# Substitutions in a nanobody against acylphosphatase

The target was acylphosphatase from *Thermogymnomonas acidicola*: MGMKSYRVRFFGRVQGVNFRRSTADMARRLGVRGWVMNMPDGSVEALLQGPEERVRELVDYCRTSIRLASVTRVQLEEVEAEEFMDFTVRL

The starting nanobody, numbered sequentially like the target, was: QVQLQESGGGLVMTGGSLRLSCAVSGRTNGIGTMAWFRQAPGKEREFVSGMELLFEKTYSADSVKDRFTISRDKTKNTVYLQMNSLKPEDTAVYYCAASRDMYPRGLFEGLKYDYWGQGTQVTVSS

Predicted structure:
Amino acid sequence: MGMKSYRVRFFGRVQGVNFRRSTADMARRLGVRGWVMNMPDGSVEALLQGPEERVRELVDYCRTSIRLASVTRVQLEEVEAEEFMDFTVRL
Amino acid sequence: QVQLQESGGGLVMTGGSLRLSCAVSGRTNGIGTMAWFRQAPGKEREFVSGMELLFEKTYSADSVKDRFTISRDKTKNTVYLQMNSLKPEDTAVYYCAASRDMYPRGLFEGLKYDYWGQGTQVTVSS
């Protein structure tokens, strides 16, 4: 199956710019599971679960292709996580 | 909690080649960028070459971009610097560095690197 879990934090102008919905829409197209949410410090955090190649595609999309957003810095760490069956936007 | 150890330095003649290795150990799952820096005697430390690990995107200083290549072996948790066509001006202590961050525009500033190795001496003689 090749499923892995990654915790990712996106910094920059990433809140109030449709970032979470754009991430969720692309995650569902790629078959990536997990969640995305706004963080109190202004960043967006996501848990991305899927094959490394699909996660790479999603992270690249998020950092380069969400029209109103401007990602200046990304942190990513492979983690252990429970299995998710879908991708959700958390508030 | 990340440890970096350089190896492969030494004495080489002008025009020669050398490959530096940086072994990465400890809690490595959060490293986003790795780079090589160098410092010659009496000079400030300078960026040489770097790589975003997830995307395997590389970038190098203009002075070395046609001669030096950064690469990675995921299975050995090791990053390399292949140095070709060496010149006396390349004589320096070479440092491996790592950062948790990936910057889409590249990460050239040493102050933004969280972890550093002890360095390995490269000496290029005439």
């Amino acid at each position: 199956m090749g499923m892995k879990s990654y915790r990712v934090r996106f910094f920059g102008r990433v809140q109030g710019v449709n970032f979470r919905r754009s991430t969720a829409d692309m995650a569902r197209r790629l078959g990536v599971r997990g969640w995305v949410m706004n963080m109190p410090d202004g960043s967006v955090e996501a848990l991305l679960q899927g094959p490394e190649e699909r996660v790479r595609e999603l992270v690249d999309y998020c950092r380069t292709s969400i029209r109103l957003a401007s990602v200046t810095r990304v942190q990513l760490e492979e983690v252990e996580a429970e299995e998710f069956m879908d991708f959700t936007v958390r508030l | 909690q990340v440890q970096l150890q350089e190896s492969g330095g030494g004495l080489v003649m002008t025009g020669g080649s050398l490959r530096l290795s940086c072994a990465v150990s400890g809690r490595t799952n959060g490293i986003g960028t790795m780079a090589w820096f160098r410092q010659a005697p009496g000079k400030e430390r300078e960026f040489v070459s770097g790589m975003e690990l997830l995307f395997e995107k590389t970038y190098s200083a203009d002075s070395v971009k046609d001669r030096f290549t950064i690469s990675r072996d995921k299975t050995k948790n090791t990053v390399y610097l292949q140095m070709n066509s060496l010149k006396p001006e390349d004589t320096a202590v070479y440092y491996c560095a790592a950062s948790r961050d990936m910057y889409p525009r590249g990460l050239f500033e040493g102050l933004k690197y969280d972890y550093w190795g002890q360095g390995t001496q490269v000496t290029v003689s005439s």

All structures and binding effects described here were computed rather than measured.

## F55Y and Y103S

Predicted affinity after F55Y and Y103S was far lower than for the starting nanobody, the first reference. Binder F55, in CDR2, had rested against the target helix at R56, V59, D60 and R63, while Y103, in CDR3, lay against target R73. The variant could not be placed reliably, so neither the added hydroxyl nor the lost ring could be singled out.

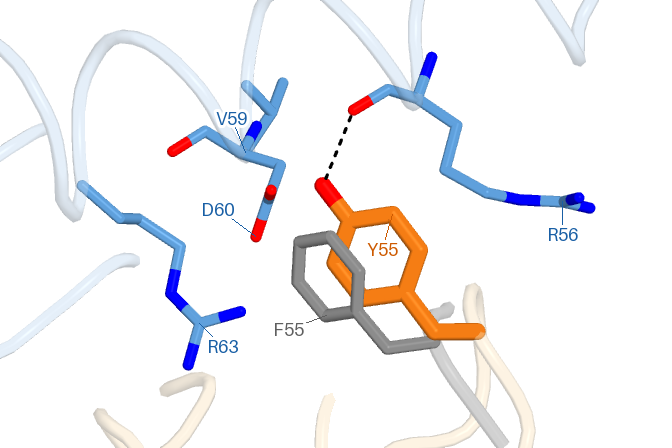
F55Y near target R56, V59, D60 and R63, with the old side chain gray, the new one orange and target residues blue. In every panel, a dashed line is a polar contact in that particular model; the text counts only contacts that most of the models share.

## R27L and D101I

The R27L, D101I variant was predicted to perform far worse than the reference. Binder R27, in CDR1, had formed a salt bridge with target E77. D101, in CDR3, had formed one with target R73 and hydrogen-bonded to Q75. No dependable pose emerged, plausibly because hydrocarbon side chains can supply neither kind of interaction.

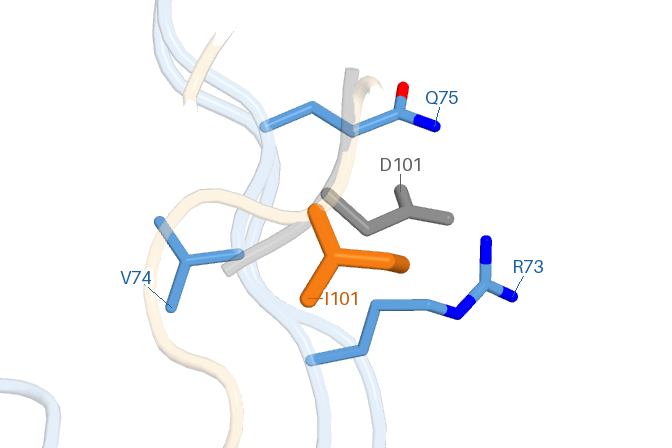
D101I, laid onto the earlier design's pose, near target R73, V74 and Q75.

## R27V and F55N

Under R27V and F55N, modelled binding was much worse. Valine removed the charge that had paired with target E77, and asparagine replaced the broad ring on the target helix with a small polar group. Either loss could have mattered, but the binding geometry was too uncertain to tell.

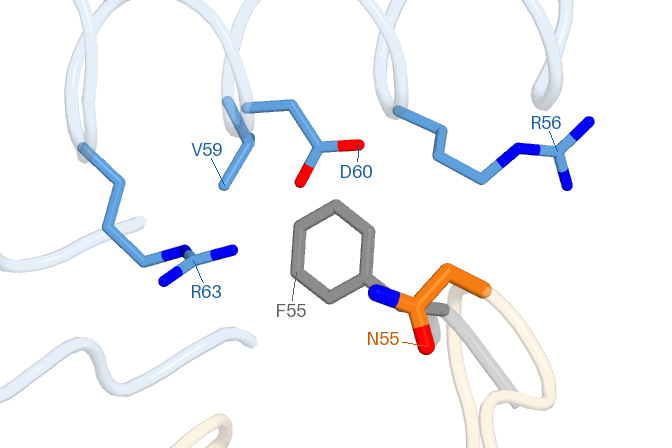
F55N near target R56, V59, D60 and R63.

## F55I, D101S, P104G and K112R

The design with F55I, D101S, P104G and K112R was expected to bind far more weakly. It gave up the ring on the target helix, the charge facing target R73 and the proline that touched target T72. Binder K112, also in CDR3, had made no lasting contact. Without a trustworthy pose, the effects could not be separated.

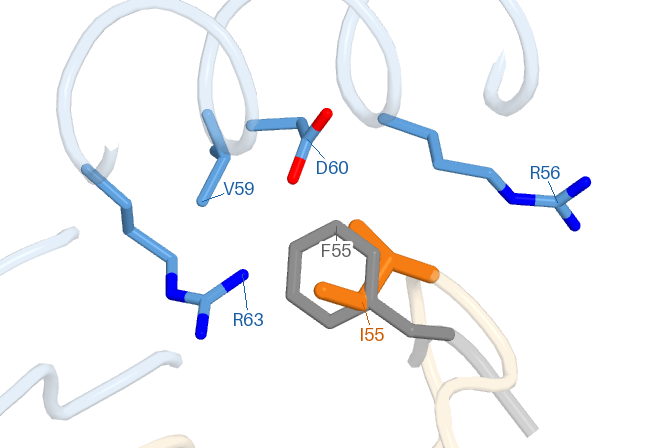
F55I near target R56, V59, D60 and R63.

## G30Y and D101Y

The G30Y, D101Y pair was predicted to lower affinity. In CDR1, Y30 leaned on target E77, which glycine had only grazed. Y101 lay against target R73 and Q75, but without aspartate's salt bridge or hydrogen bond. Elsewhere, binder L54 lost its backbone hydrogen bond to target R56 and its contact with V59, and framework K74 lost its salt bridge to target E52. The added bulk apparently did not repay these losses.

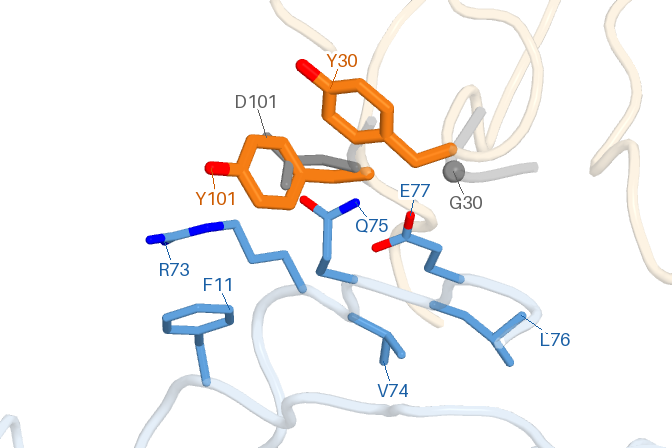
D101Y and G30Y near target F11, R73, V74, Q75, L76 and E77.

## R27S, L54I, F55Y and Y103W

Against the reference, R27S, L54I, F55Y and Y103W lost heavily on predicted binding. Serine could not keep the salt bridge to target E77. The other substitutions looked conservative, but reshaped side chains that had touched target R56, V59 and R73, among others. The model found no convincing placement, leaving the cause open.

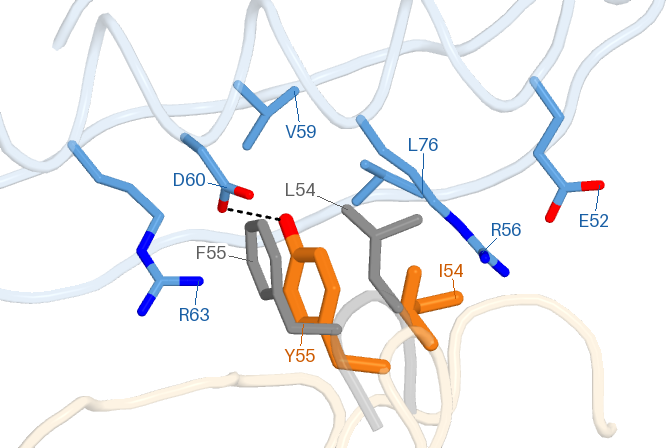
F55Y and L54I near target E52, R56, V59, D60, R63 and L76.

## G30L, E52S, L54Y and D101Y

Computed affinity following G30L, E52S, L54Y and D101Y turned out far lower. Binder E52, in CDR2, and D101 had paired with target R63 and R73 respectively, and both charges were removed as positions 30 and 54 grew larger. The pose was unresolved, though leaving those arginines without partners was a plausible cost.

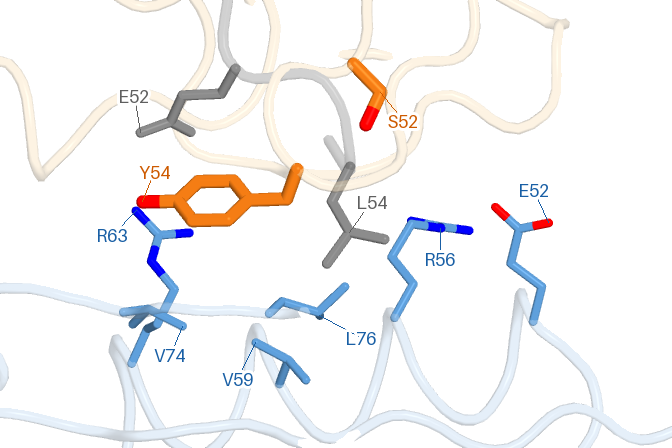
L54Y and E52S near target E52, R56, V59, R63, V74 and L76.

## G32N and F55L

The G32N, F55L variant performed far better than the reference in the prediction. Binder G32, in CDR1, had made no stable contact, whereas N32 rested against target L76 and hydrogen-bonded to its backbone. L55 covered less of the helix than phenylalanine, keeping target R56 and R63. Binder E56 and K57 gained salt bridges to target R56 and D60 respectively, and P104 reached target R63.

An amide suits an exposed strand backbone, so N32 was an attractive explanation, although it was not tested alone. Both substitutions were carried into the new reference.

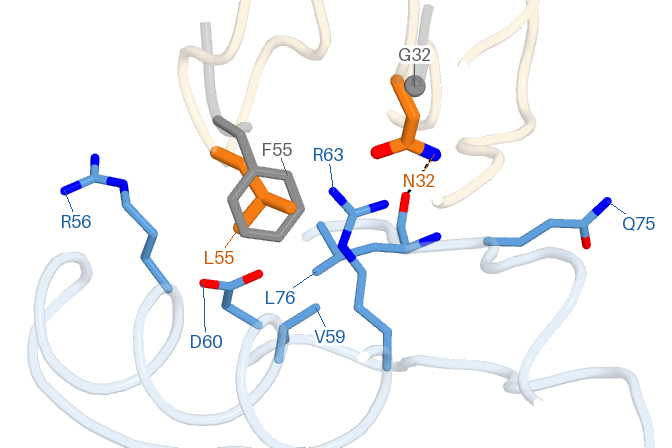
F55L and G32N near target R56, V59, D60, R63, Q75 and L76.

## N32A and D101S

With N32A and D101S, predicted binding was far worse, and no reliable complex was obtained. Alanine lacked the amide that had bonded to target L76, and serine lacked the charge for R73. Removing polar anchors at separate points along the same strand may have been too much.

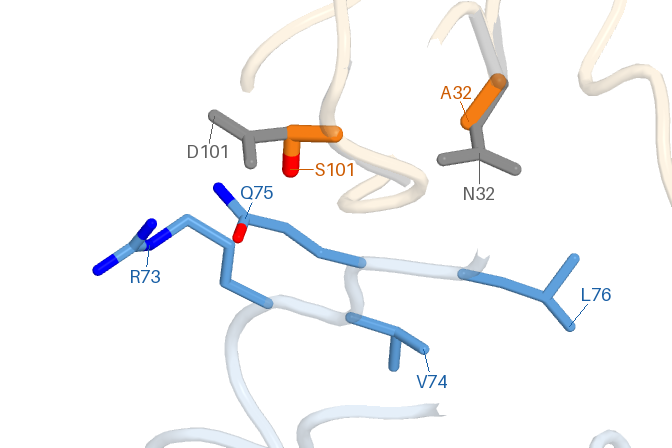
D101S and N32A, laid onto the earlier design's pose, near target R73, V74, Q75 and L76.

## N29A and L54V

The N29A, L54V design was expected to bind less well. In CDR1, A29 still touched target E77 but lost asparagine's hydrogen bond to the backbone of E78. The shorter V54 kept target L76 and the backbone bond to R56, but no longer reached target E52. Binder L55 gained target V59, while P104 lost R63 and V71. Trimming these side chains seemed to loosen the fit.

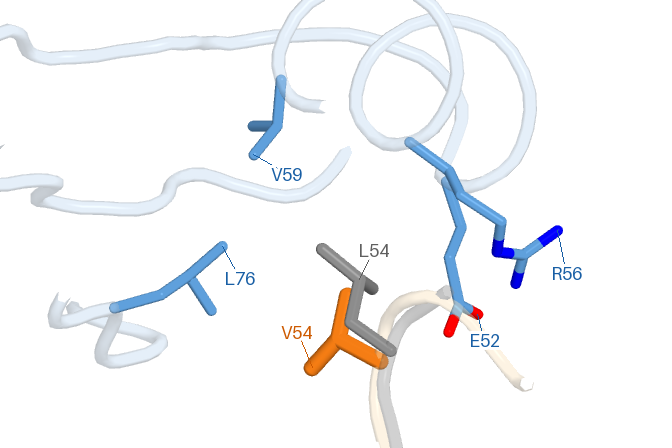
L54V near target E52, R56, V59 and L76.

## L54F and P104L

Together, L54F and P104L were modelled as affinity-enhancing. Leucine 54 had touched target E52 and L76. Phenylalanine kept these and the backbone bond to R56, and also nestled against Y6, V55, R56 and V59, apparently filling a largely hydrophobic pocket between helix and sheet.

Binder L104 stayed against target R63 and V71 and gained a backbone-to-backbone hydrogen bond with T72. Unlike proline, leucine has a backbone NH to donate. Either substitution could have helped, and both entered the new reference.

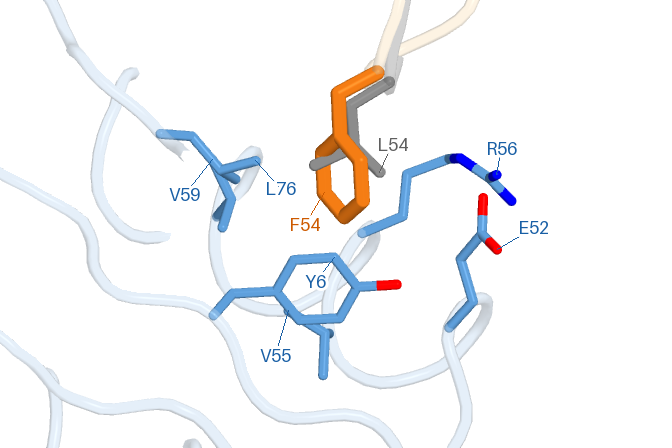
L54F near target Y6, E52, V55, R56, V59 and L76.

## F54L and D101S

F54L with D101S lost to the reference on predicted binding. Leucine fell short of target Y6 and V55, which the ring had reached. S101 kept the hydrogen bond to target Q75 and still touched R73, but could not form the salt bridge. The surviving contacts may explain why the loss was not larger.

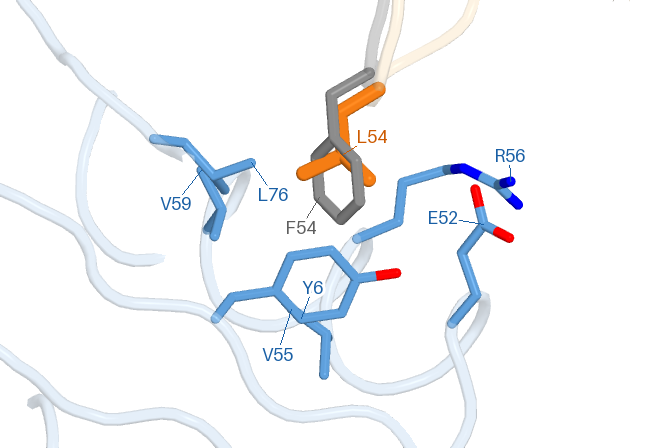
F54L near target Y6, E52, V55, R56, V59 and L76.

## F54L and E56G

Predicted affinity following F54L and E56G was far lower. Here L54 lost side-chain contact with target Y6, V55, R56 and V59. Binder G56 gave up glutamate's salt bridge to target R56 and made no lasting contact. Relief from the nearby like charge of target E52 apparently did not offset the weaker hold on the helix.

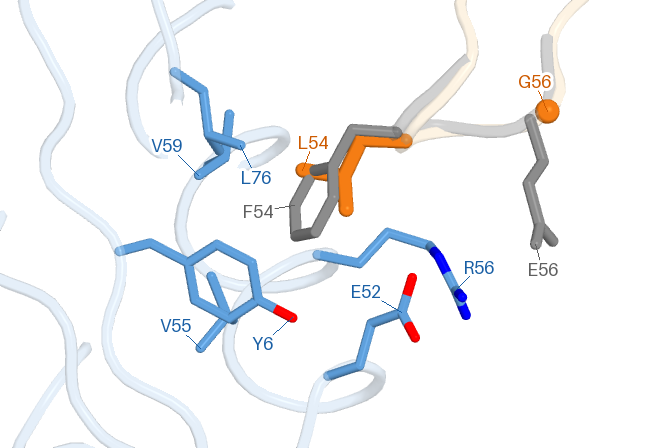
F54L and E56G near target Y6, E52, V55, R56, V59 and L76.

## F54Y and D101A

The F54Y, D101A variant was computed to perform far worse than the reference. Y54 gained a hydrogen bond to the backbone of target R56 but lost contact with target E52, V55 and V59, suggesting that the hydroxyl shifted the ring. A101 still touched target R73, with neither the salt bridge nor the hydrogen bond to Q75. Both changes may have contributed.

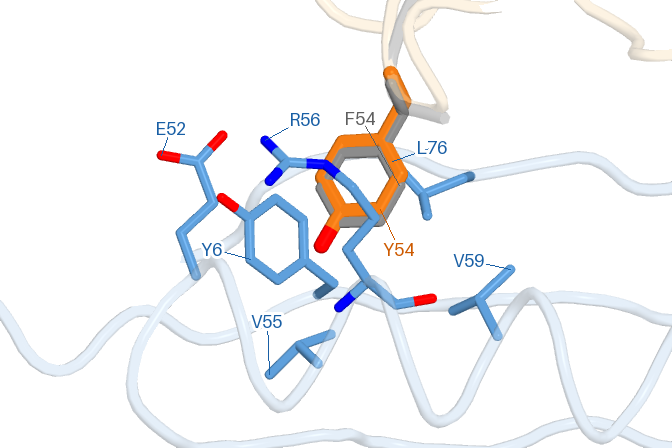
F54Y near target Y6, E52, V55, R56, V59 and L76.

## L55F, S99A, F108G and G110A

Under L55F, S99A, F108G and G110A, modelled binding was better. The restored F55 added target R56 to the V59, D60 and R63 that leucine had covered in the reference. Binder L104 settled against target T72. Binder E56 lost both its salt bridge to target R56 and its proximity to target E52, so that bridge appeared dispensable.

CDR3 positions 99, 108 and 110 made no stable target contact before or after, and any effect through loop shape remained conjecture. All four substitutions were carried into the new reference.

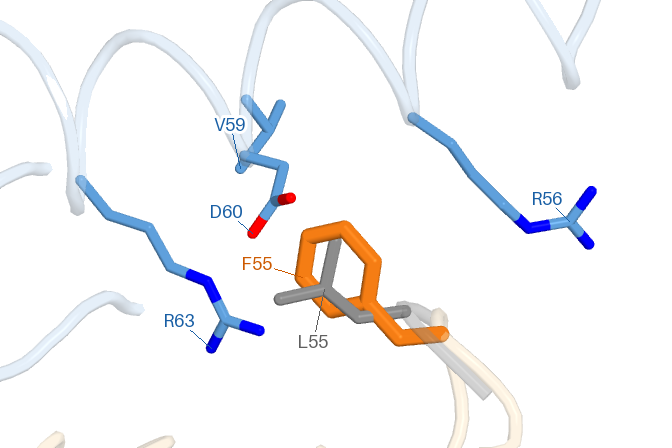
L55F near target R56, V59, D60 and R63.

## N32K, D101I, Y103D and L104F

The design with N32K, D101I, Y103D and L104F was expected to bind far more weakly. It replaced the groups bonded to target L76, Q75 and R73, removed the ring beside R73, and enlarged the side chain next to V71. No credible pose resulted. Offering aspartate at 103 instead of 101 did not rescue this combination.

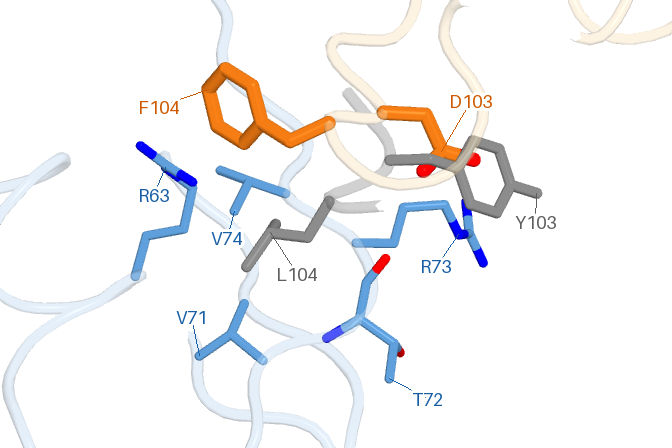
L104F and Y103D near target R63, V71, T72, R73 and V74.

## F54M and F55L

F54M with F55L was predicted to be affinity-lowering. Methionine kept much of the pocket and touched target E52, but lost V59, while L55 lost target R56. Binder E56 regained its salt bridge to R56, yet the design still trailed. Aliphatic side chains may have fitted here less snugly than the paired rings.

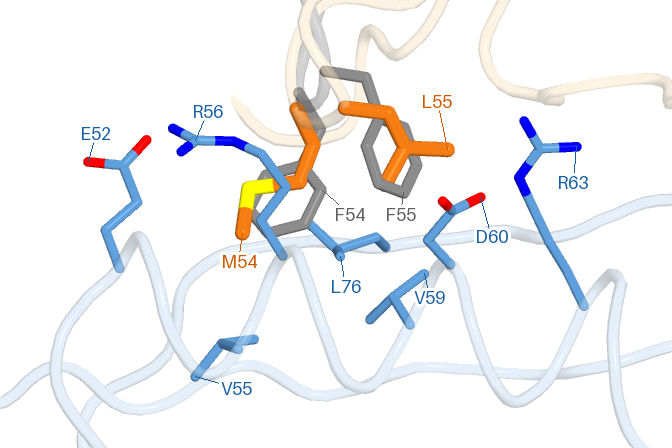
F54M and F55L near target E52, V55, R56, V59, D60, R63 and L76.

## N32L and E52Y

Against the reference, N32L with E52Y lost by a wide margin in predicted binding. L32 lay against target Q75 and L76 but could not hydrogen-bond to the L76 backbone. Binder Y52 lost the salt bridge to target R63 and found no replacement. These sites seemed to need polar partners more than extra surface.

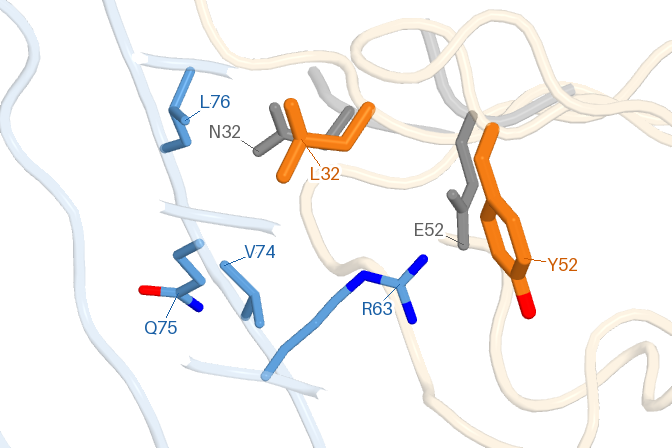
N32L and E52Y near target R63, V74, Q75 and L76.

## G30S, F54L, F55L and L104A

Computed affinity following G30S, F54L, F55L and L104A was far lower. Binder S30 only brushed target L76. L54 lost target Y6 and V55, L55 lost V59 and R63, and A104 lost R63 and V71 despite keeping the backbone bond to T72. Binder N29 gained a hydrogen bond to target E77, which apparently could not make up for the thinner packing.

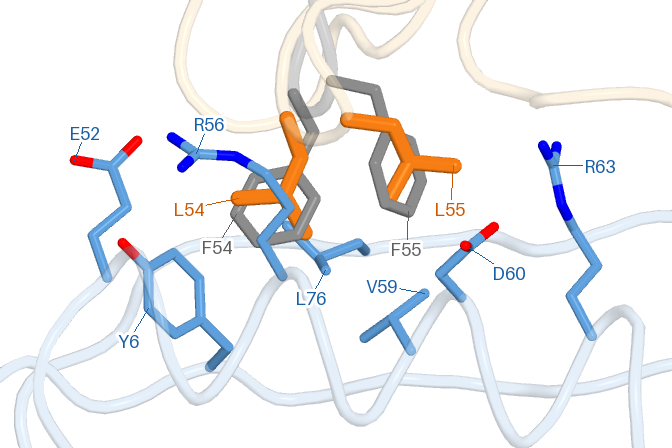
F54L and F55L near target Y6, E52, R56, V59, D60, R63 and L76.

## The best design and what this target favors

The best design carried G32N, L54F, S99A, P104L, F108G and G110A, with the original F55 restored. It had a confidently modelled interface and was predicted to bind far better than the start.

Its sequence was: QVQLQESGGGLVMTGGSLRLSCAVSGRTNGINTMAWFRQAPGKEREFVSGMELFFEKTYSADSVKDRFTISRDKTKNTVYLQMNSLKPEDTAVYYCAAARDMYLRGLGEALKYDYWGQGTQVTVSS

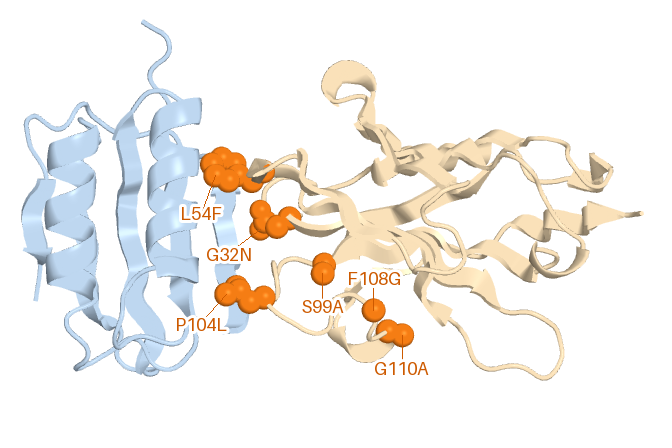
The whole final complex, with the target pale blue, the binder pale orange and side chains that differ from the start as orange spheres.

Along the target's helix, the predictions favored hydrophobic bulk in CDR2: phenylalanine at binder 54, in the pocket lined by target Y6, V55, V59 and L76, and phenylalanine at 55, across R56, V59, D60 and R63. Leucine at 55 also appeared in improved designs, so that preference was less firm. Binder E52 supplied a negative charge for target R63.

Along the target's strand, they favored hydrogen bonding and matched charge. Binder N29 and N32 bonded to the backbones of target E78 and L76, while D101 paired with R73 and Q75. Binder M102 and L104 bonded backbone to backbone with target V74 and T72, with the L104 side chain covering R63 and V71 and Y103 lying against R73.

The predictions argued against removing the acids at binder 52 and 101 or the amides at 29 and 32, against smaller side chains at 54, and against polar ones at 54 or 55. Every design that replaced D101 fared worse. Because substitutions always came in groups, these preferences remain inferences from combinations.